# Fitting a minibinder to Chlorella SAP18

This site asks a binder to cover nonpolar side chains while also accommodating exposed backbone groups and nearby charges. Burying hydrocarbon is generally favorable, but burying a polar group without a partner has a cost. The target is the histone deacetylase complex subunit SAP18 from Chlorella, possibly a single domain of it, and the binder is a helical protein of 72 residues.

Target sequence: MGPPLDPPDRLRSGVVAVVKEPAIDREKVCPLLLRVFPRLGAHHQLEDFARRGDEPKDEVQIYTWMDATLRELCDLVKEVQPAARRPMARLSFAFVYPDRRGKNVMRQVGLVHSTRLGEDDSKSLKQLNFQTGDFLSVAIY

Starting binder: NYEEANKKQIRKNIKDLVKQDLDIAVKFYFFLSPKFRKLFIDEMEKLKKSSDPSTAKKIKQLIETIKKKEAQ

The two are predicted to dock like this:
């Protein structure tokens, strides 16, 4: 067994090698609820998430697991968002969550083409450090 | 160890969902398989006993809503 490789990270100095994550057994693992907020042409503004209960009304609820990739999430969004099914459409994914002060921040985590392969396709919620309770913002271009 | 991981995930789901929206928590429960519904109920009862009064009240409301809908 060779030395362990550094885990993939968003922006790290030095050499990063991608390590294949073990798939989870979805039959034995309880799913999580992913609250998704799609918008045409831009992400929702952070102010749209400021008040609990007043989140954007065009929310999509996806039940999934931590091993879900951005490609899989793109495909799920395409099931309910016609704009995402356009062959040239691109989906920008971001997490929205409170920082240590309780102020919402948005962290862009990847871009997936509707029909083309892309380098972010294989990034999973686990690899991206998704936490249950985070919102998923999706800008459809 | 799936059992402990599932309990932790369900506890986090319950806490987060009852703070956000009770109706979403109810929908999530009914999405679950019967196996995970049973675990969800067990963890709601534990959390009701161990949480602060505000959270416990919301969990109590969730339990009552689920029982009412299951009786239909």
């Amino acid at each position: 067994m060779g030395p362990p490789l550094d885990p993939p990270d968003r922006l790290r100095s030095g050499v990063v090698a991608v390590v294949k994550e073990p798939a989870i057994d979805r039959e034995k693992v309880c799913p999580l609820l992913l609250r998704v907020f799609p918008r045409l042409g831009a992400h929702h503004q952070l102010e749209d998430f400021a008040r609990r209960g007043d989140e954007p009304k065009d929310e999509v609820q996806i039940y999934t697991w931590m091993d879900a990739t951005l490609r899989e999430l793109c495909d799920l969004v395409k099931e309910v968002q016609p704009a995402a099914r356009r062959p040239m459409a691109r989906l920008s994914f971001a997490f929205v969550y409170p920082d240590r002060r309780g102020k919402n921040v948005m962290r862009q985590v990847g871009l997936v083409h509707s029909t083309r392969l892309g380098e972010d396709d294989s990034k999973s919620l686990k690899q991206l450090n998704f936490q249950t309770g985070d919102f998923l913002s999706v800008a459809i271009y | 160890n799936y059992e402990e991981a599932n309990k932790k995930q369900i506890r986090k789901n319950i806490k987060d969902l009852v703070k956000q929206d009770l109706d979403i928590a109810v929908k999530f429960y009914f999405f679950l398989s019967p196996k995970f519904r049973k675990l969800f109920i067990d963890e709601m009862e534990k959390l009701k006993k161990s949480s602060d009064p505000s959270t416990a009240k919301k969990i109590k409301q969730l339990i009552e809503t689920i029982k009412k809908k299951e009786a239909q």

Every structure and binding outcome here is computed rather than measured. All swaps are in the binder, and each design is compared with the parent, the best design so far.

## Helix 1 and its neighboring helices

What happens with Asn6 to His and Lys19 to Glu in helix 1, plus Phe31 to Gln in helix 2?

Prediction: Binding is predicted to be far weaker, with no reliable pose. In the parent, Asn6 hydrogen-bonds to the backbone of target Lys28 and Cys30, Lys19's backbone bonds to target Arg52, and Phe31 rests on target Pro31 and Tyr63. Histidine may not reproduce the amide's bonding geometry, and glutamine removes an aromatic face, but the effects cannot be separated. The parent stays.

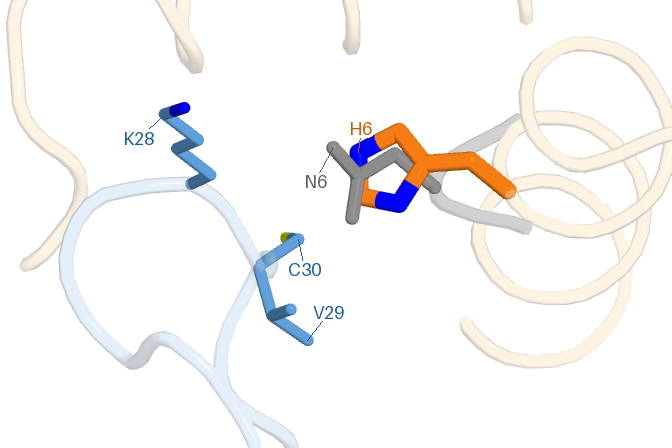
Asn6 to His, overlaid on the parent's pose near target Lys28, Val29 and Cys30, with the old side chain gray, the new one orange and target residues blue. Throughout, dashed lines are the polar contacts of just the one model drawn; the text counts only contacts that most of the models share.

How does Lys58 to Ala, in helix 4, fare?

Prediction: Predicted binding is essentially unchanged. Lys58 lies near the like charge of target Arg52, whereas alanine makes no lasting contact. Any repulsion there is probably too mild to matter, and the swap is not kept.

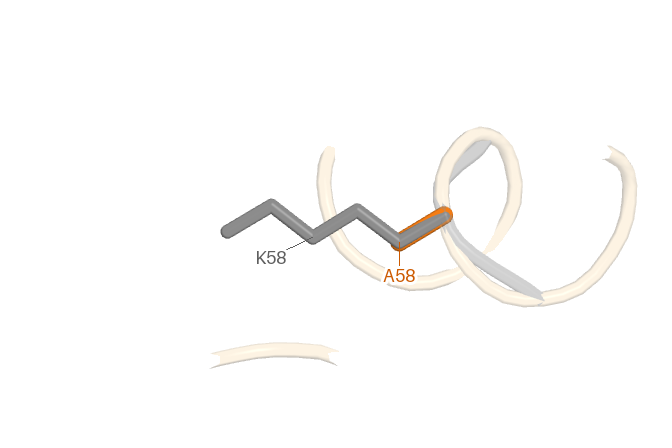
Lys58 to Ala, with the old binder overlaid on the new pose and no target residue near enough to draw.

What follows from Ile10 to Met in helix 1, together with Phe31 to Val?

Prediction: This is a large predicted gain, and the design becomes the parent. Met10, like isoleucine, lies against target Cys30. Val31 keeps target Tyr63 but releases target Pro31, which binder Phe28 also leaves. Meanwhile Gln9 reaches target Cys30, Asn13 hydrogen-bonds to the target Pro31 backbone, and Gln20 leans on target Arg35. Helix 1 may be seated better, though neither swap can claim the credit alone.

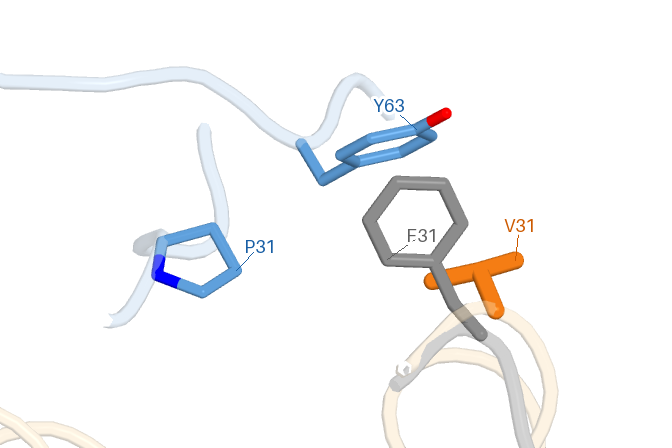
Phe31 to Val beside target Pro31 and Tyr63.

## The target's Val29–Pro31 loop and strand surface

What does Phe36 to Ile do in helix 3?

Prediction: The design is predicted to bind much more weakly and is dropped. Phe36 spans target Lys28, Val29, Cys30 and Pro31, while isoleucine retains only Lys28 and Cys30. Binder Phe28 regains target Pro31, but Gln20 stops packing against target Arg35. Both side chains at position 36 are nonpolar, so the ring's breadth and shape seem to matter.

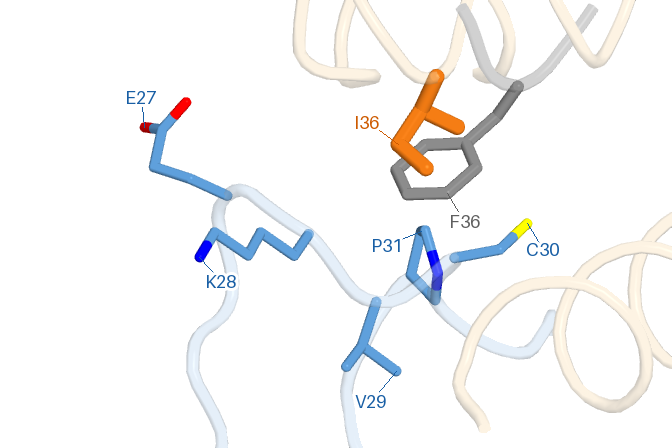
Phe36 to Ile against target Glu27 through Pro31.

How does the binder respond to Tyr2 to Phe, in helix 1, with Val31 to Ser?

Prediction: Predicted binding is far weaker, so the parent stands. Phe2 keeps target Val29 but loses target Lys28. Ser31 still meets target Tyr63, though with little nonpolar surface to offer. Asn13 and Leu17 gain contact with target Leu33, while Gln20 lets go of target Arg35, Asp16 leaves target Gly133, and Lys19 nears the like charge of target Arg52. The whole interface seems to shift, and either swap could be responsible.

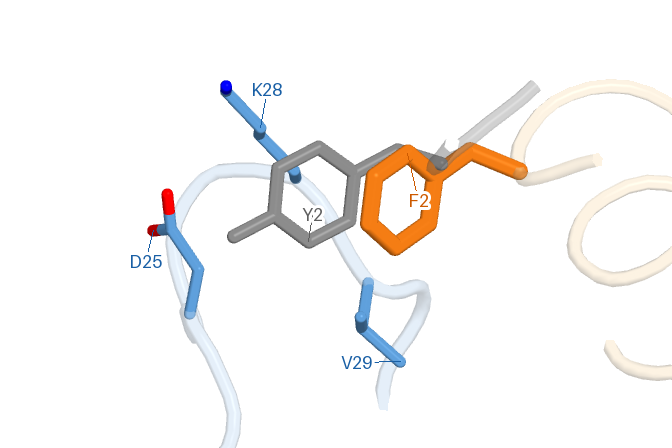
Tyr2 to Phe near target Asp25, Lys28 and Val29.

What about Gln20 to Glu and Leu32 to Ser, both in binder loops?

Prediction: The pair brings a large predicted loss and is discarded. Gln20 hydrogen-bonds to and packs against target Arg35. Glutamate forms a salt bridge there, but also approaches the acidic target residues Glu55 and Glu59. Ser32 gives up the leucine's contact with target Pro31. Repulsion, lost packing or both may outweigh the salt bridge.

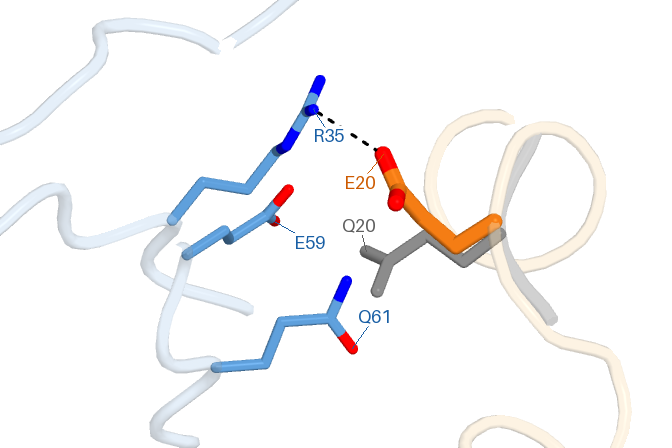
Gln20 to Glu near target Arg35, Glu59 and Gln61, with the old binder overlaid on the new pose.

Where do Asp16 to Glu, in helix 1, and Phe36 to Met lead?

Prediction: This design is predicted to bind far more weakly, and neither swap is kept. Asp16 sits against target Gly133, whereas the longer glutamate only grazes target Leu33 and Arg35. Of the stretch Phe36 covers, methionine holds just target Cys30. Gln20 also loses target Arg35, and Phe28 loses target Leu32. The reduced coverage echoes Ile36, although Glu16 may contribute.

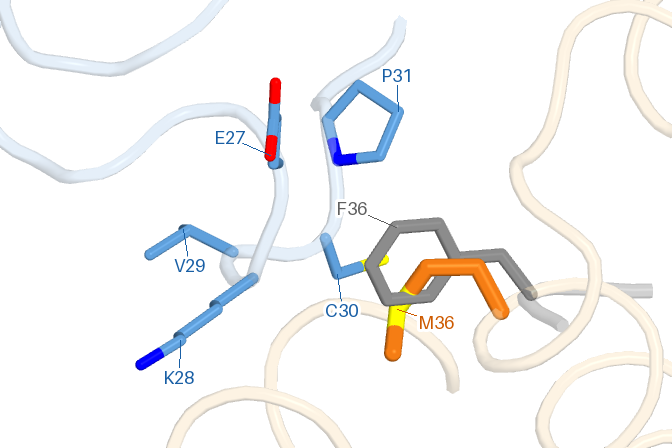
Phe36 to Met against target Glu27 through Pro31.

## Along the binding face of helix 1

What is the effect of Leu17 to His?

Prediction: The swap is predicted to be severely damaging, leaving no dependable pose, and the parent remains. Leu17 only brushes target Leu33, so direct contacts do not explain a loss this large. A polar ring may fit poorly there or disturb the packing of the binder's own helices.

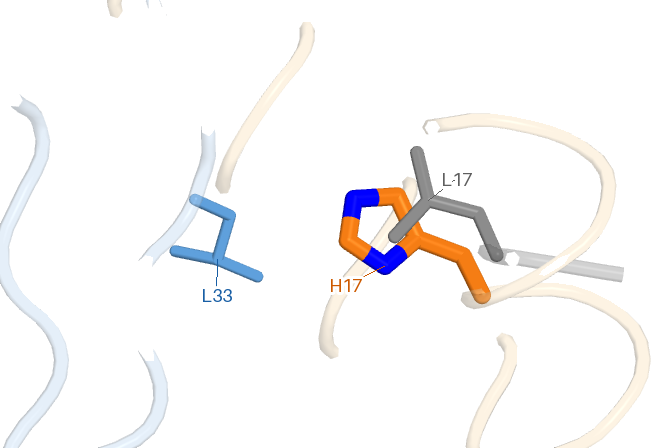
Leu17 to His beside target Leu33.

How do Asn6 to Trp and Phe28 to Glu, the latter in helix 2, fare together?

Prediction: Predicted binding falls steeply, no convincing pose emerges, and both are rejected. Tryptophan cannot mimic the small amide that bonds to the backbone of target Lys28 and Cys30. Glutamate puts a charge where Phe28 covers target Leu32 and Leu33. Either change could plausibly disrupt the interface.

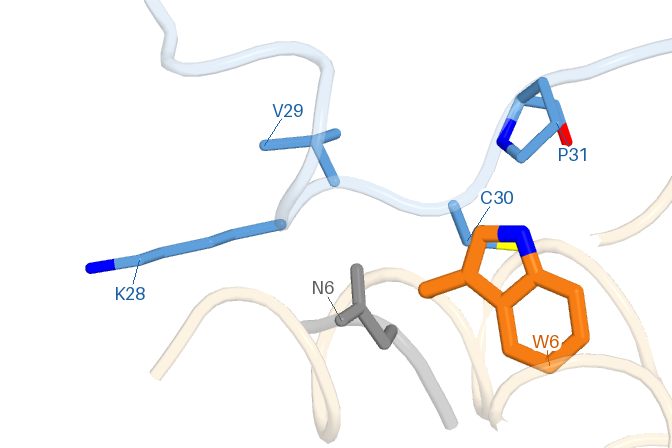
Asn6 to Trp, overlaid on the parent's pose near target Lys28 through Pro31.

What happens with Gln9 to Asn?

Prediction: A large predicted loss results, so Gln9 stays. Glutamine packs against target Cys30 and hydrogen-bonds to target Thr132. Asparagine has the same amide on a chain one carbon shorter and makes no stable contact. Asn13's bond to the target Pro31 backbone and Asp16's contact with target Gly133 also disappear. Reach appears to be as important as the functional group.

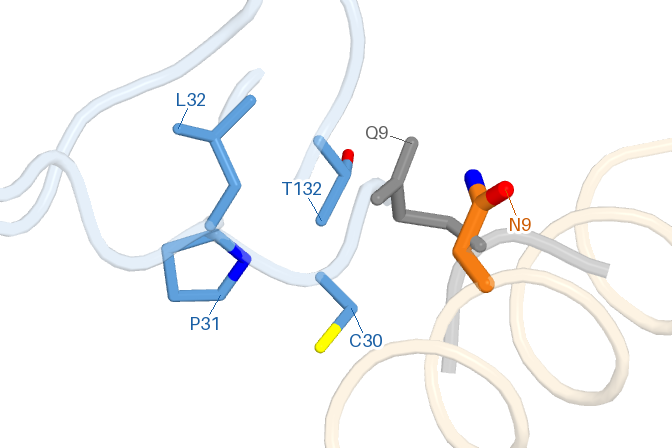
Gln9 to Asn among target Cys30, Pro31, Leu32 and Thr132.

## The loop after helix 1 and the central patch

What does Gln20 to Leu do?

Prediction: The design is predicted to bind more tightly and becomes the parent. Leucine gives up glutamine's contacts with target Arg35 and lies against target Gln61. Asn13 now meets target Leu32 and bonds to the target Leu33 backbone, while Leu17 settles onto target Leu33. Asp16 loses target Gly133, and Phe28 loses target Leu32. Nonpolar packing here seems to be worth more than the hydrogen bond it replaces.

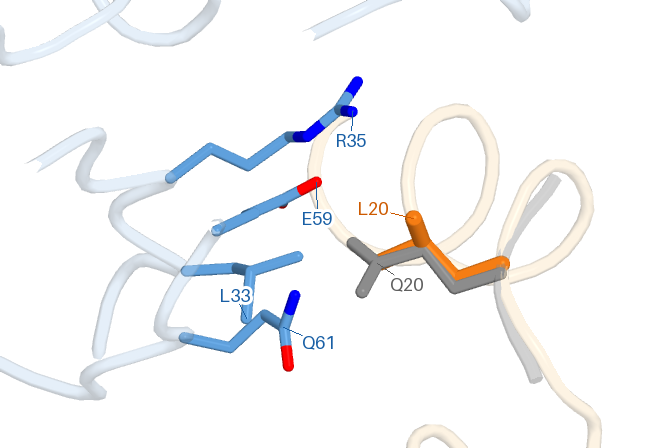
Gln20 to Leu near target Leu33, Arg35, Glu59 and Gln61, with the old binder overlaid on the new pose.

What comes of Tyr2 to Phe combined with Phe28 to Tyr?

Prediction: Predicted binding is weaker, and the parent is retained. Phe2 preserves tyrosine's contacts with target Lys28 and Val29. Tyr28 keeps target Tyr63 and adds a hydrogen bond to the target Pro31 backbone, but leaves target Leu33. That bond may not repay the lost packing, though Phe2 could share the blame.

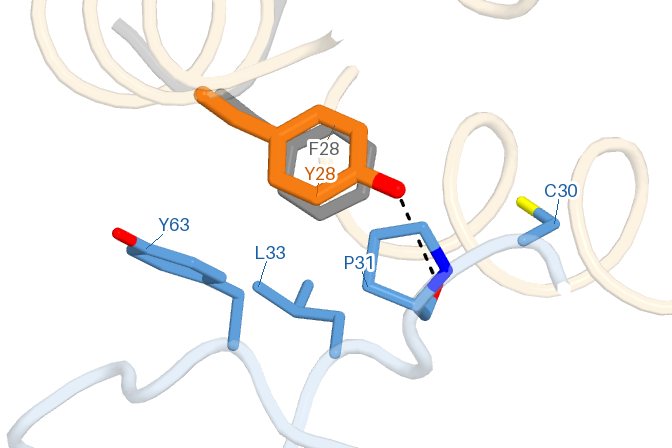
Phe28 to Tyr near target Cys30, Pro31, Leu33 and Tyr63.

How does the binder take Gln9 to Val with Phe36 to Glu?

Prediction: The combination is predicted to be highly damaging, yields no trustworthy pose, and is set aside. Gln9 touches target Cys30, Leu32 and Thr132, and valine has neither its reach nor an amide to bond with Thr132. Glutamate replaces the ring covering target Lys28 through Pro31 with a charge. Both positions have already proved sensitive in the predictions.

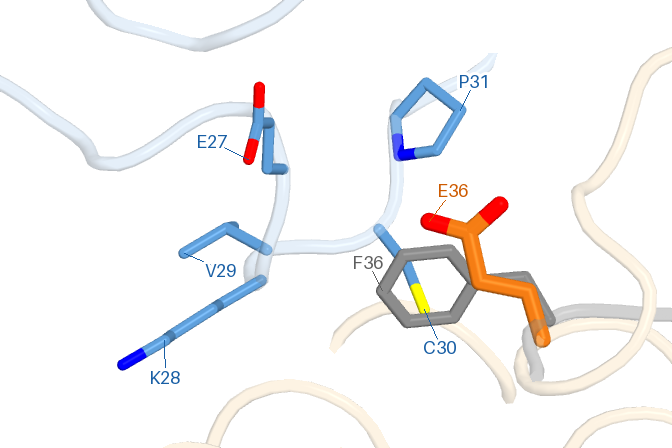
Phe36 to Glu against target Glu27 through Pro31.

## Helix 4, the rim and the aromatic contacts

What is the result of Ser54 to Lys, in helix 4?

Prediction: The swap is predicted to be tolerated, with no real change, and is not carried forward. Neither side chain stays in contact with the target, so the added charge probably faces solvent.

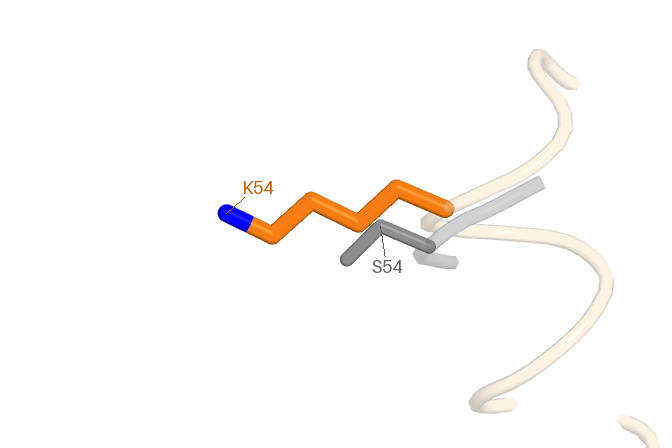
Ser54 to Lys, with no target residue near enough to draw.

What follows from Asp16 to Gln, Val31 to Phe and, in the binder's helix 4, Gln61 to Glu?

Prediction: Together they are predicted to be advantageous, and all pass into the new parent. Asp16 only skims target Leu33 and Gly133, whereas neutral Gln16 packs against Gly133. The restored Phe31 extends from target Tyr63 to target Pro31 and Trp65. Binder position 61 makes no lasting contact either way.

Lys19, Leu20 and Phe28 pick up target Arg52, Arg35 and Pro31, respectively, while Gln9 and Asn13 leave target Leu32 and Asn13 loses its bond to target Leu33. Broader coverage may explain the predicted gain, but no swap is isolated. Phe31's return also cautions against crediting valine for the earlier improvement.

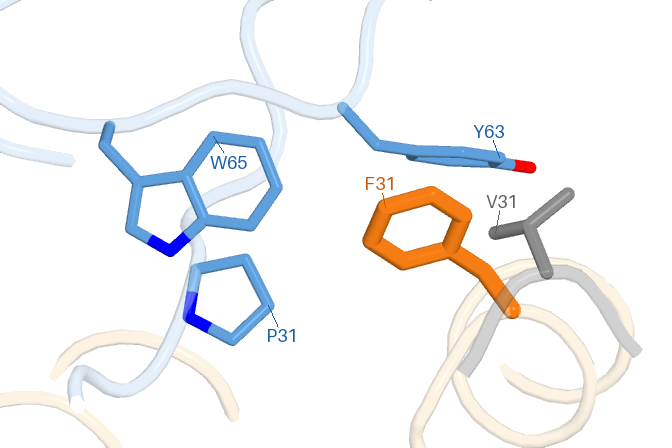
Val31 to Phe among target Pro31, Tyr63 and Trp65.

How does Ile24 to Trp, in helix 2, fare alongside Phe36 to Ile?

Prediction: Binding is predicted to be much weaker, and the parent holds. Trp24 contacts target Gln61 just as isoleucine does. Ile36 merely grazes target Glu27, Lys28 and Cys30, where phenylalanine covers Lys28, Val29 and Cys30. Gln9 regains target Leu32, but Phe28 slips off target Leu32 and Leu33. Ile36 caused a large predicted loss by itself, so this says little about Trp24.

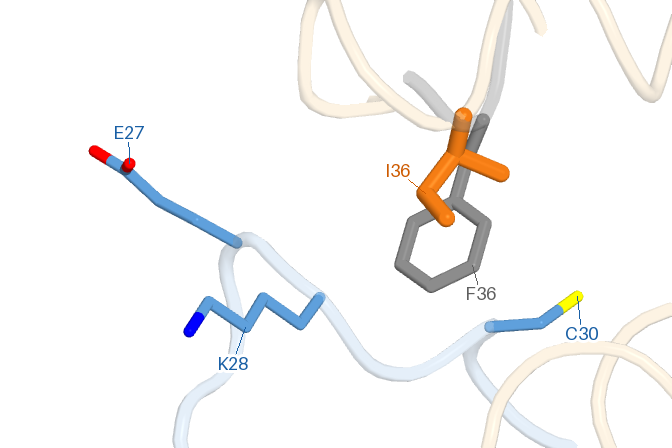
Phe36 to Ile near target Glu27, Lys28 and Cys30, with the old binder overlaid on the new pose.

What happens with Tyr2 to Leu and Lys19 to Glu?

Prediction: The design is predicted to bind more tightly, and both swaps are kept. Leu2 retains target Lys28 but gives up target Val29. Lys19 presses against the like-charged target Arg52, which Glu19 only brushes. Relief of repulsion is a plausible reason, although no salt bridge appears and Leu2 may contribute. Glu19's presence here suggests that the other swaps drove the first design's predicted loss.

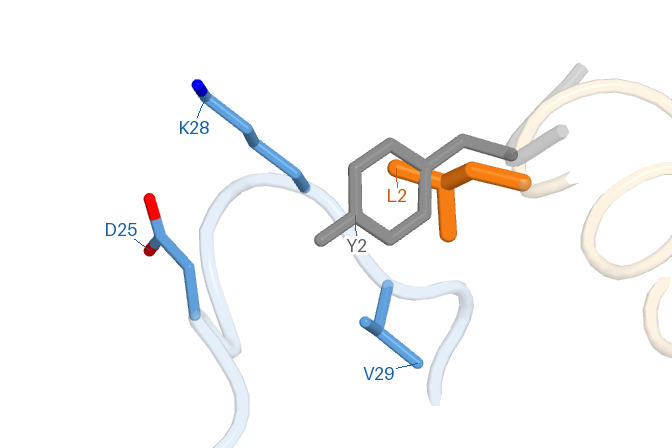
Tyr2 to Leu near target Asp25, Lys28 and Val29.

## The interface as a whole

That design is the overall best, with a confidently modelled interface and far stronger predicted binding than the start. It carries Leu2, Met10, Gln16, Glu19, Leu20 and Glu61.

Final binder: NLEEANKKQMRKNIKQLVELDLDIAVKFYFFLSPKFRKLFIDEMEKLKKSSDPSTAKKIKELIETIKKKEAQ

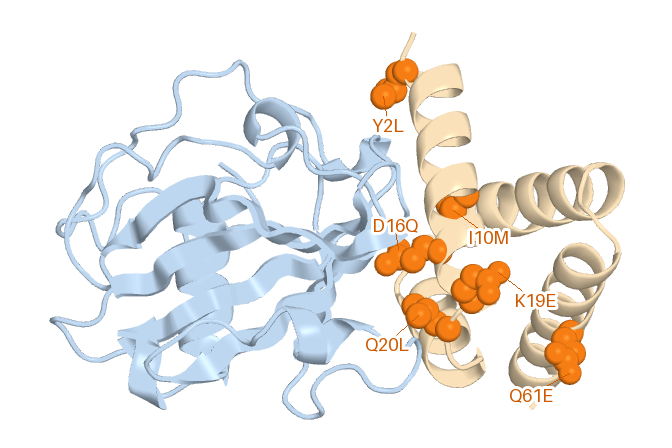
The final complex, with the target pale blue, the binder pale orange and side chains that differ from the start shown as orange spheres.

The predictions favor a binder that covers the target's Lys28–Leu33 stretch with nonpolar side chains and places amides precisely alongside it. The clearest preferences are for a broad ring at Phe36, a long amide at Gln9 reaching target Thr132, and leucine at positions 17 and 20.

Evidence from combined swaps also favors keeping Asn6 for the target backbone, Phe28 and binder Leu32 around target Pro31, and a nonpolar residue at 31 against target Tyr63. Met10 on target Cys30 and Gln16 beside target Gly133 accompany predicted gains, as does removing the positive charge at 19. Asn13 supplies a further backbone bond but is never varied, and positions 54 and 58 appear permissive.

The predictions argue against shrinking Phe36, shortening Gln9, putting histidine at 17, or bringing charge into the nonpolar patch. They also discourage giving up packing on that patch for a new hydrogen bond or salt bridge.